Mutational analysis of a minibinder against a Flammeovirga STAS/SEC14 domain protein

A tryptophan, the first of an adjacent pair on a target helix, lay amid side chains from several parts of the starting binder. The target was a STAS/SEC14 domain-containing protein from Flammeovirga, and the binder was a helical miniprotein of 87 residues. Nothing was measured in the laboratory, and every structure and effect described here was a computational prediction.

Target sequence: MYSQKLSEGSCYSILWDNQLEILKVIFQLDSQIIKNDFKKNFVSQIETIASKKPKKVIIDNNQQQHEIIQDLQWWMNVQYAEVFHNAKTQKLAWIVSNDFLQKYLLYNMITPEQLEGLLKTHYFSKEFDAIEWLKL

Starting binder: MEEEEEKELLIKLIMEEMERAIKKSGNTEFTKEFKEETLEKIKKQTEELNLESLKILLKALKKARGMDPQDFFFFYGVLYNKLKDNQ

Backbone model:
Amino acid sequence: MYSQKLSEGSCYSILWDNQLEILKVIFQLDSQIIKNDFKKNFVSQIETIASKKPKKVIIDNNQQQHEIIQDLQWWMNVQYAEVFHNAKTQKLAWIVSNDFLQKYLLYNMITPEQLEGLLKTHYFSKEFDAIEWLKL
Amino acid sequence: MEEEEEKELLIKLIMEEMERAIKKSGNTEFTKEFKEETLEKIKKQTEELNLESLKILLKALKKARGMDPQDFFFFYGVLYNKLKDNQ
Repeated sequence: MYSQKLSEGSCYSILWDNQLEILKVIFQLDSQIIKNDFKKNFVSQIETIASKKPKKVIIDNNQQQHEIIQDLQWWMNVQYAEVFHNAKTQKLAWIVSNDFLQKYLLYNMITPEQLEGLLKTHYFSKEFDAIEWLKL
Repeated sequence: MEEEEEKELLIKLIMEEMERAIKKSGNTEFTKEFKEETLEKIKKQTEELNLESLKILLKALKKARGMDPQDFFFFYGVLYNKLKDNQ
């Protein structure tokens, strides 16, 4: 169970589990989001990750339905790749919808071998499964 | 071809792959600034790579053309950082 909220903005929360040493990013979209607020929130999220330097991370995208997040996930992923590399993060679990997971399984076979020995990533539809994988 | 000329060609080709991928992410006025910012950042990152790294990167990006934009840009970032650290 997550024991600490490390940061919070209008569209996200970052939680930390002291026992498991897992950082969790949750996207929460209960209000209108303008472009500048989104960038500020994301910069703050990245700064928190950079400061905490987590080895194990969950990004929970399953609760997000806002078009702005879907449209900008690629942009966020550019920043994530850099911050997790600099933090020396070892495992990254993505919580995604079942629909996305089915699509990913169809295309996973084209992942290049050049990613071996780097940040291990995996997609899940359930947080329980993600936590069990992160413990390995 | 001289090394600098070959690097300039490879950088151009890599940026063409990134531009192709970013077109798939939709094209609204809201996202335009993010696309321009990202392409500029990626160009600067790609220009830091040596010739061997550029060859590896381009080959990998061509194989990854089937990825959705979110995975494609994450893949670029992970690979770029690995190549940068190893050169």

Helices 2 and 4 of the binder supplied most of the initial interface. All mutations were made in the binder, and each mutant was built on and compared with the current lead, the best design up to that point.

Mutant 1. Q45→Y replaced a helix 2 glutamine that had no persistent contact with the target. The modelled interaction got weaker. The tyrosine formed a hydrogen bond to target E82, but other contacts disappeared, including binder K41 with target V78 and binder F75 with target L115. Accommodating the ring may have shifted the binder at a cost greater than the new bond repaid.

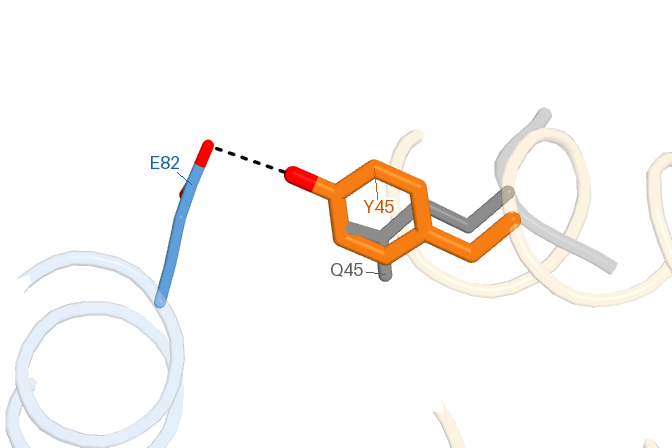
Q45→Y beside target E82, with the old side chain in gray, the new one in orange and the target's residues in blue. Throughout, dashed lines are the polar contacts of just the one model drawn; the discussion ignores those that don't recur across predictions.

Mutant 2. K82→M + D85→H altered two helix 4 residues, a lysine that lay against target L118 and an aspartate hydrogen-bonded to target H85. This mutant was expected to be a much weaker binder. It could not be placed reliably on the target, so no new contacts could be read, and the loss could not be assigned to either mutation.

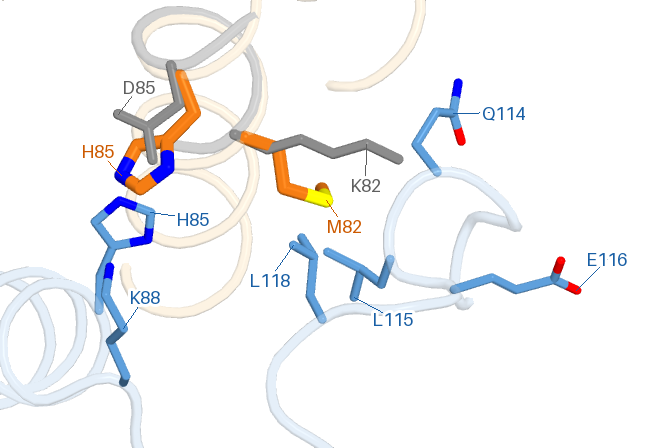
K82→M + D85→H laid onto the earlier design's pose, near target H85, E116 and L118.

Mutant 3. K82→E reversed the charge of the lysine next to target L118. Predicted binding was essentially unchanged. Glutamate kept the contact, which suggested that the leucine met the hydrocarbon portion of either side chain and that a positive charge was dispensable.

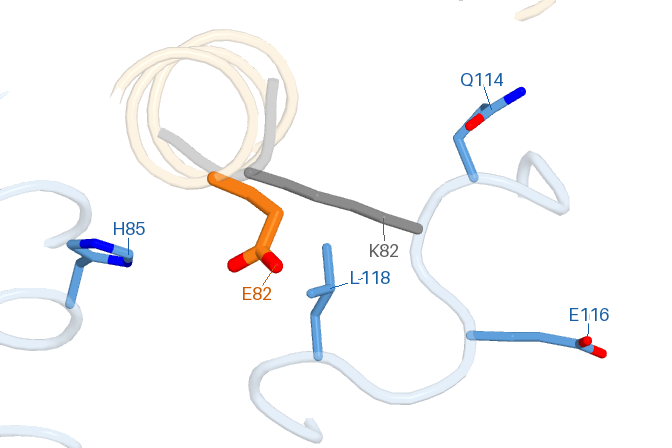
K82→E with target H85, Q114, E116 and L118.

Mutant 4. T38→Y enlarged a helix 2 residue that rested on target W74, the tryptophan at the heart of the site. The modelled interaction became far weaker, and no dependable pose remained. A small threonine probably left room for the indole ring that a tyrosine could not.

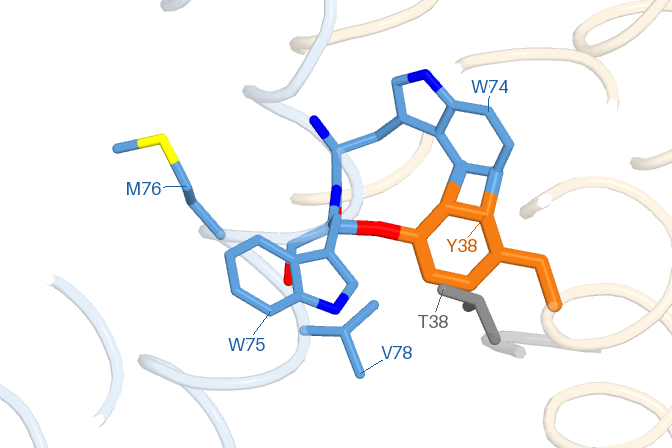
T38→Y with target W74, W75, M76 and V78.

Mutant 5. F74→I + F75→H replaced neighbouring phenylalanines in helix 4. The first touched target N77, Y80, A81, L92 and L119, and the second target L115. The pair made little difference to predicted binding. Isoleucine retained target N77 and A81 and reached W94, while histidine only grazed target T121. A smaller hydrophobe therefore seemed tolerable at binder position 74, at least in this combination.

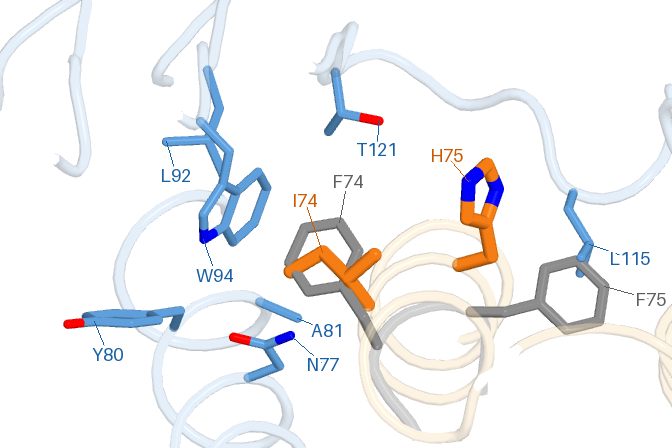
F74→I + F75→H among target N77, Y80, A81, L92, W94, L115 and T121.

Mutant 6. E37→F exchanged a helix 2 glutamate, salt-bridged to target K39, for an aromatic ring. The mutant was predicted to bind far more weakly. Phenylalanine made only marginal contact with target W75, and the bridge from binder E33 to target K39 vanished as well. The target lysine thus lost both acidic partners with almost no packing in return, a likely cause of the decline.

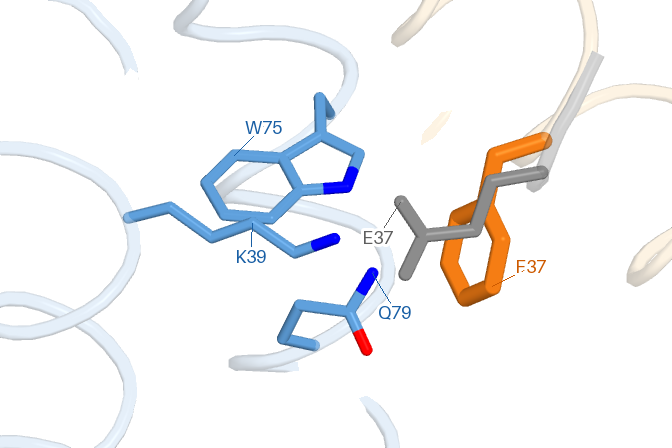
E37→F with target K39, W75 and Q79.

Mutant 7. Q70→Y changed a helix 4 glutamine that packed against target Q73 and F100 and made a backbone hydrogen bond to target N77. A weaker binder was expected. Tyrosine preserved the contacts with target Q73 and N77 but not F100. Elsewhere, binder K41 lost its hydrogen bond to target Q79, while binder E37 and D68 gained contacts. The large ring may have reseated the interface less favorably.

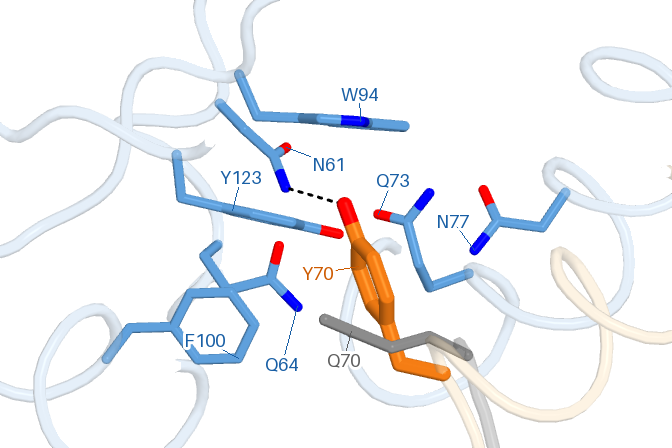
Q70→Y with nearby target residues including Q73, N77 and F100.

Mutant 8. E6→Q removed a negative charge from helix 1, at a position with no lasting target contact. The modelled interaction got stronger, and this mutant became the current lead. Glutamine did not engage the target either, and the salt bridge from binder E33 to target K39 was lost. The contacts did not explain the gain.

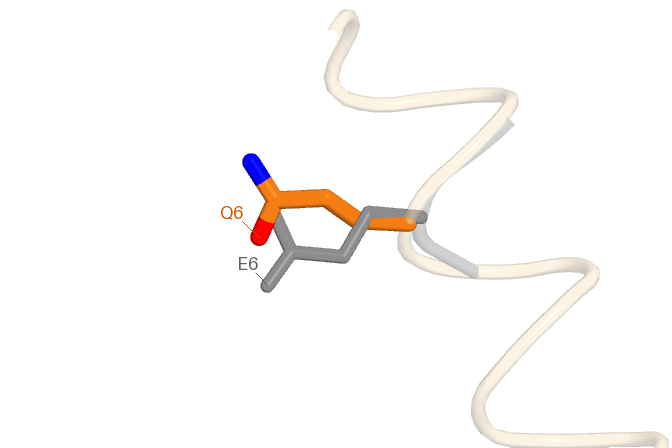
E6→Q with the old binder laid onto the new pose and no target residue close enough to be drawn.

Mutant 9. F30→M substituted the helix 2 phenylalanine that lay against target K35 and L72. The result was predicted to bind more weakly than the current lead. Methionine touched target K35, I68 and D71 but no longer L72. A rigid, flat ring probably covered that leucine better than a flexible chain could.

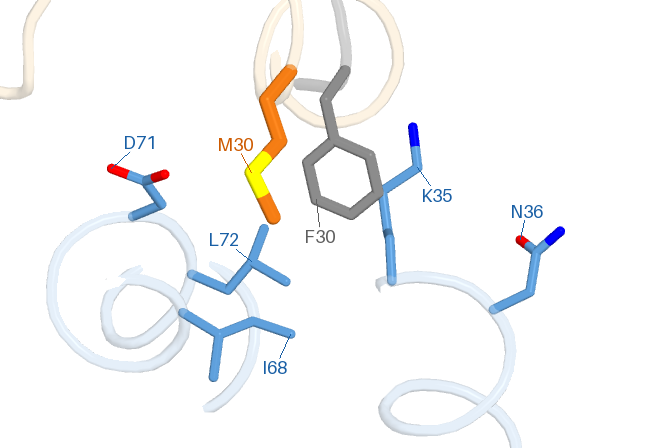
F30→M with target K35, N36, I68, D71 and L72.

Mutant 10. I22→A shortened a helix 1 side chain that leaned on target W74. The modelled interaction weakened. Alanine had no sustained target contact, and a new hydrogen bond from binder S25 to the tryptophan apparently did not compensate for the missing hydrophobic cover.

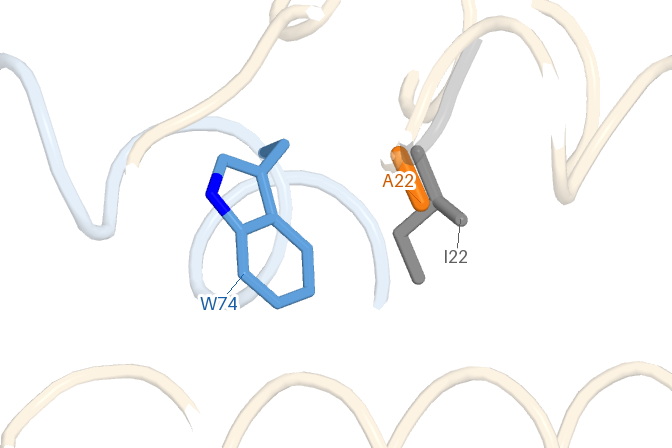
I22→A beside target W74.

Mutant 11. K82→D replaced the lysine that, in the current lead, touched target L118 and hydrogen-bonded to the backbone of target E116. Much weaker binding was predicted, with no trustworthy pose. Charge alone was an unlikely cause, since glutamate had been tolerated before E6→Q was adopted. Aspartate suits helices poorly and holds its carboxylate close to the backbone, where it may have been awkward beside the target leucine.

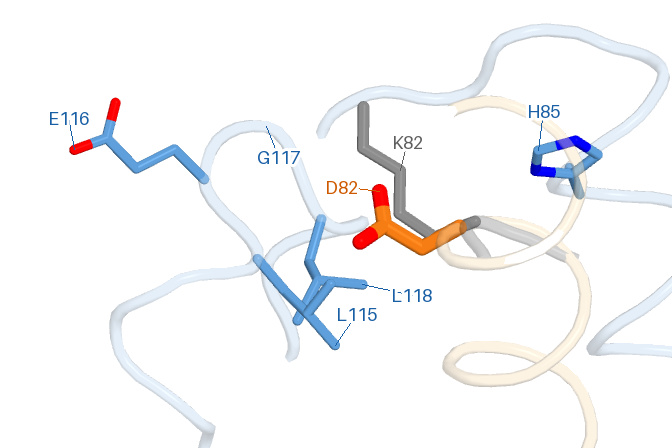
K82→D laid onto the earlier design's pose, near target L115, E116 and L118.

Mutant 12. F74→Y added a hydroxyl to the ring that sat among target N77, Y80, A81 and L92. The mutant was expected to be a far weaker binder. It adopted a different pose, with the tyrosine against target N98 and hydrogen-bonded to target Q102. The original, largely nonpolar pocket had accepted phenylalanine and isoleucine, and probably lacked room or a partner for the hydroxyl.

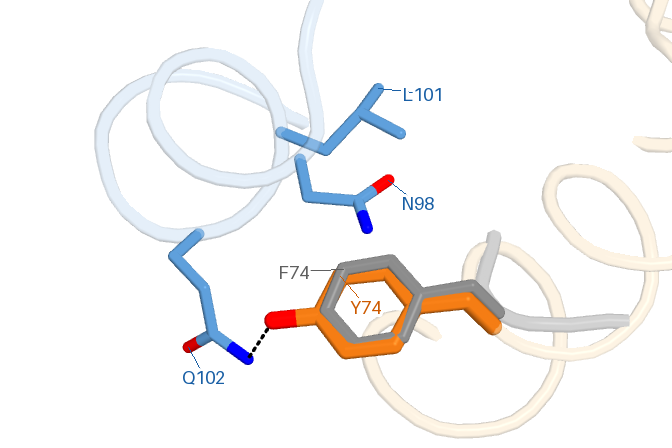
F74→Y with target N98, L101 and Q102, the old binder being laid onto the new pose.

Mutant 13. A64→R lengthened a helix 3 residue that only brushed target I110. The modelled interaction stayed about as strong as before. Arginine reached target Q114, but this contact probably lay too near the exposed rim to contribute much.

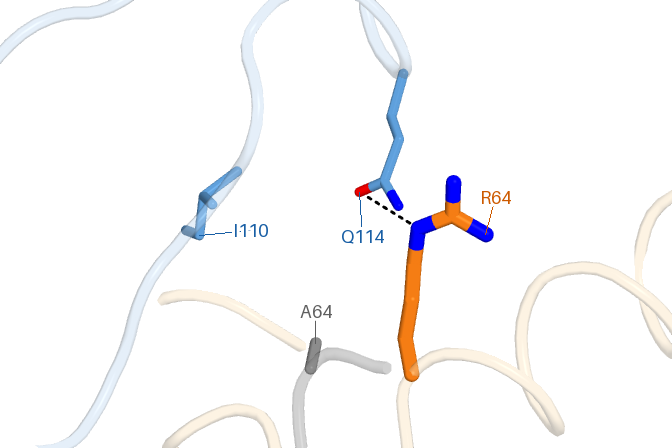
A64→R with target I110 and Q114.

Mutant 14. Q70→H + N81→F changed two helix 4 residues. The glutamine touched target Q73 and W74 and made the backbone hydrogen bond to target N77, while the asparagine lay against target H85. Predicted binding held level. Histidine kept those contacts and added a hydrogen bond to the backbone of target W74, and phenylalanine spanned target E82 and H85. Either both mutations were nearly neutral or their effects cancelled.

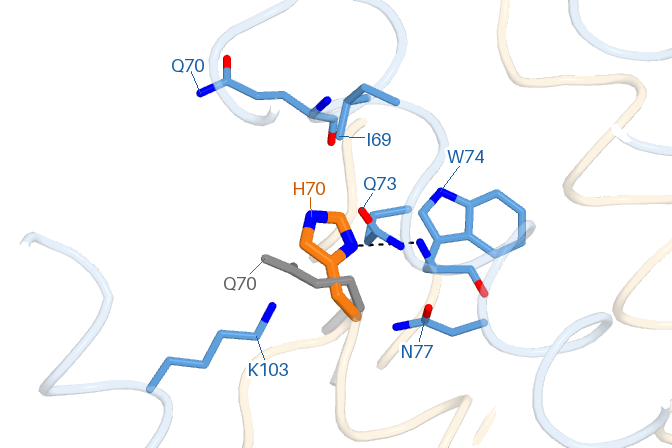
Q70→H with nearby target residues including Q73, W74 and N77.

Mutant 15. D71→Q + N81→F combined the same replacement beside target H85 with mutation of a helix 4 aspartate that packed against and hydrogen-bonded to target Y107. This mutant was predicted to bind more tightly, and both mutations were carried forward. Glutamine lay among target Y104, Y107 and Y123, donating or accepting a hydrogen bond with the last, while phenylalanine again covered target E82 and H85. A longer, neutral amide plausibly suited the tyrosine cluster, but neither mutation was tested alone, so the gain belonged to the pair.

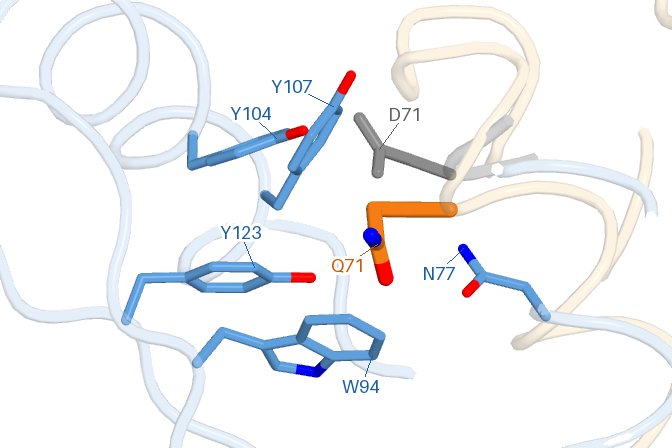
D71→Q with target N77, W94, Y104, Y107 and Y123.

Mutant 16. K41→L removed a helix 2 lysine that packed on target V78, hydrogen-bonded to target Q79 and formed a salt bridge with target E82. No appreciable change in binding was predicted. Leucine scarcely reached the valine and could make neither polar interaction. Those bonds may have been worth little in competition with water, or a new contact between binder F75 and target I110 may have offset them.

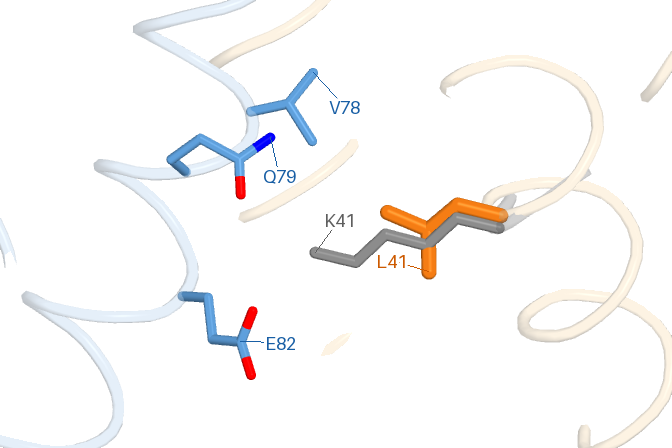
K41→L with target V78, Q79 and E82.

Mutant 17. K82→A truncated the lysine, which now touched target Q114 and L118 and hydrogen-bonded to the backbone of the former. A stronger binder was expected, and the mutant became the current lead. Alanine nestled against target L115 and L118, while binder V78 gained contact with target L118 and binder F74 with target Y107. Small, uncharged and helix-favoring, unlike aspartate, it may have let helix 4 settle closer to the target loop than lysine or glutamate allowed.

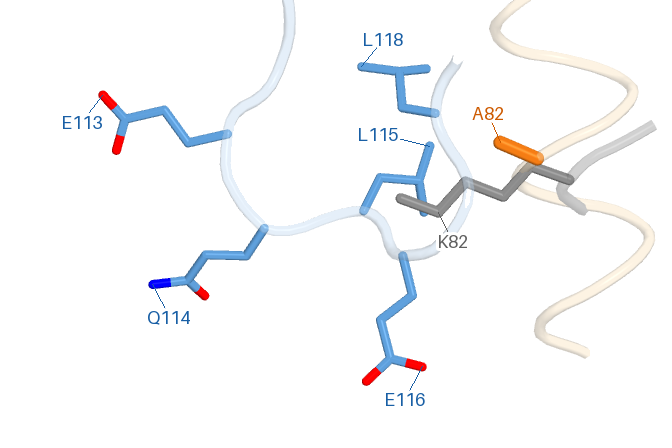
K82→A with target E113, Q114, L115, E116 and L118.

Mutant 18. T31→S took a methyl group from a helix 2 residue in contact with target L72. The modelled interaction was left much as it had been. Serine only skimmed target D71, L72 and W74. Binder N27 and T28 gained hydrogen bonds to target D71, while binder E37 and D68 lost their salt bridges, and these changes may have balanced.

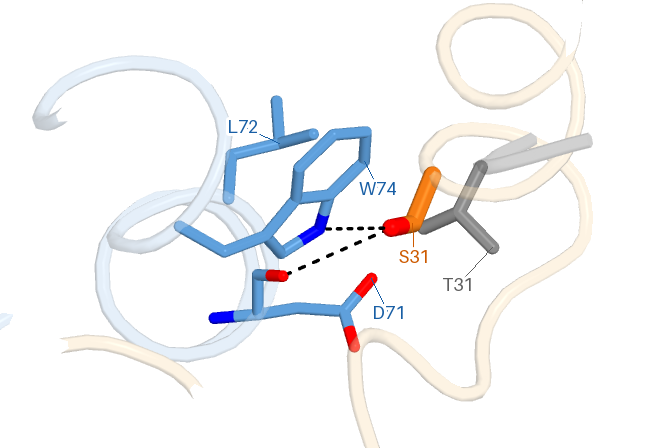
T31→S with target D71, L72 and W74.

The best design overall was mutant 17, carrying E6→Q + D71→Q + N81→F + K82→A. It was predicted to bind far more tightly than the starting design, and its interface was modelled with confidence.

Final binder: MEEEEQKELLIKLIMEEMERAIKKSGNTEFTKEFKEETLEKIKKQTEELNLESLKILLKALKKARGMDPQQFFFFYGVLYFALKDNQ

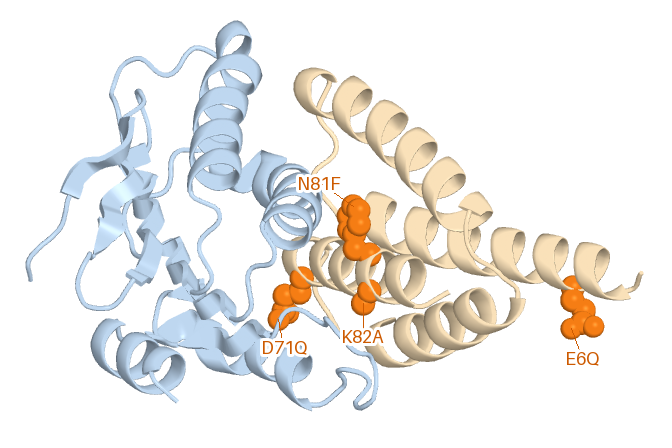
The final complex, with the target in pale blue, the binder in pale orange and the side chains that differ from the start as orange spheres.

Taken together, the predictions favored a binder that enclosed target W74 with hydrophobic I22 and compact T38, supported by F34 and F73, which were never varied. Alongside, they favored a ring at binder position 30 against target L72 and an acid at position 37 facing target K39. On helix 4, binder position 74 called for a nonpolar side chain in the pocket around target Y80, A81 and L92. Alanine was preferred at binder position 82, beside target L115 and L118. Glutamine at binder position 71, among the target tyrosines, was favored together with phenylalanine at 81, against target H85.

The predictions disfavored tyrosine at binder positions 38, 45, 70 and 74, phenylalanine at 37, methionine at 30, alanine at 22, and aspartate at 82, as well as K82→M + D85→H in combination. Binder positions 31, 41 and 64 tolerated the substitutions tried. An extra hydrogen bond did not in itself bring stronger predicted binding, and close, well-sized packing appeared to be the better guide.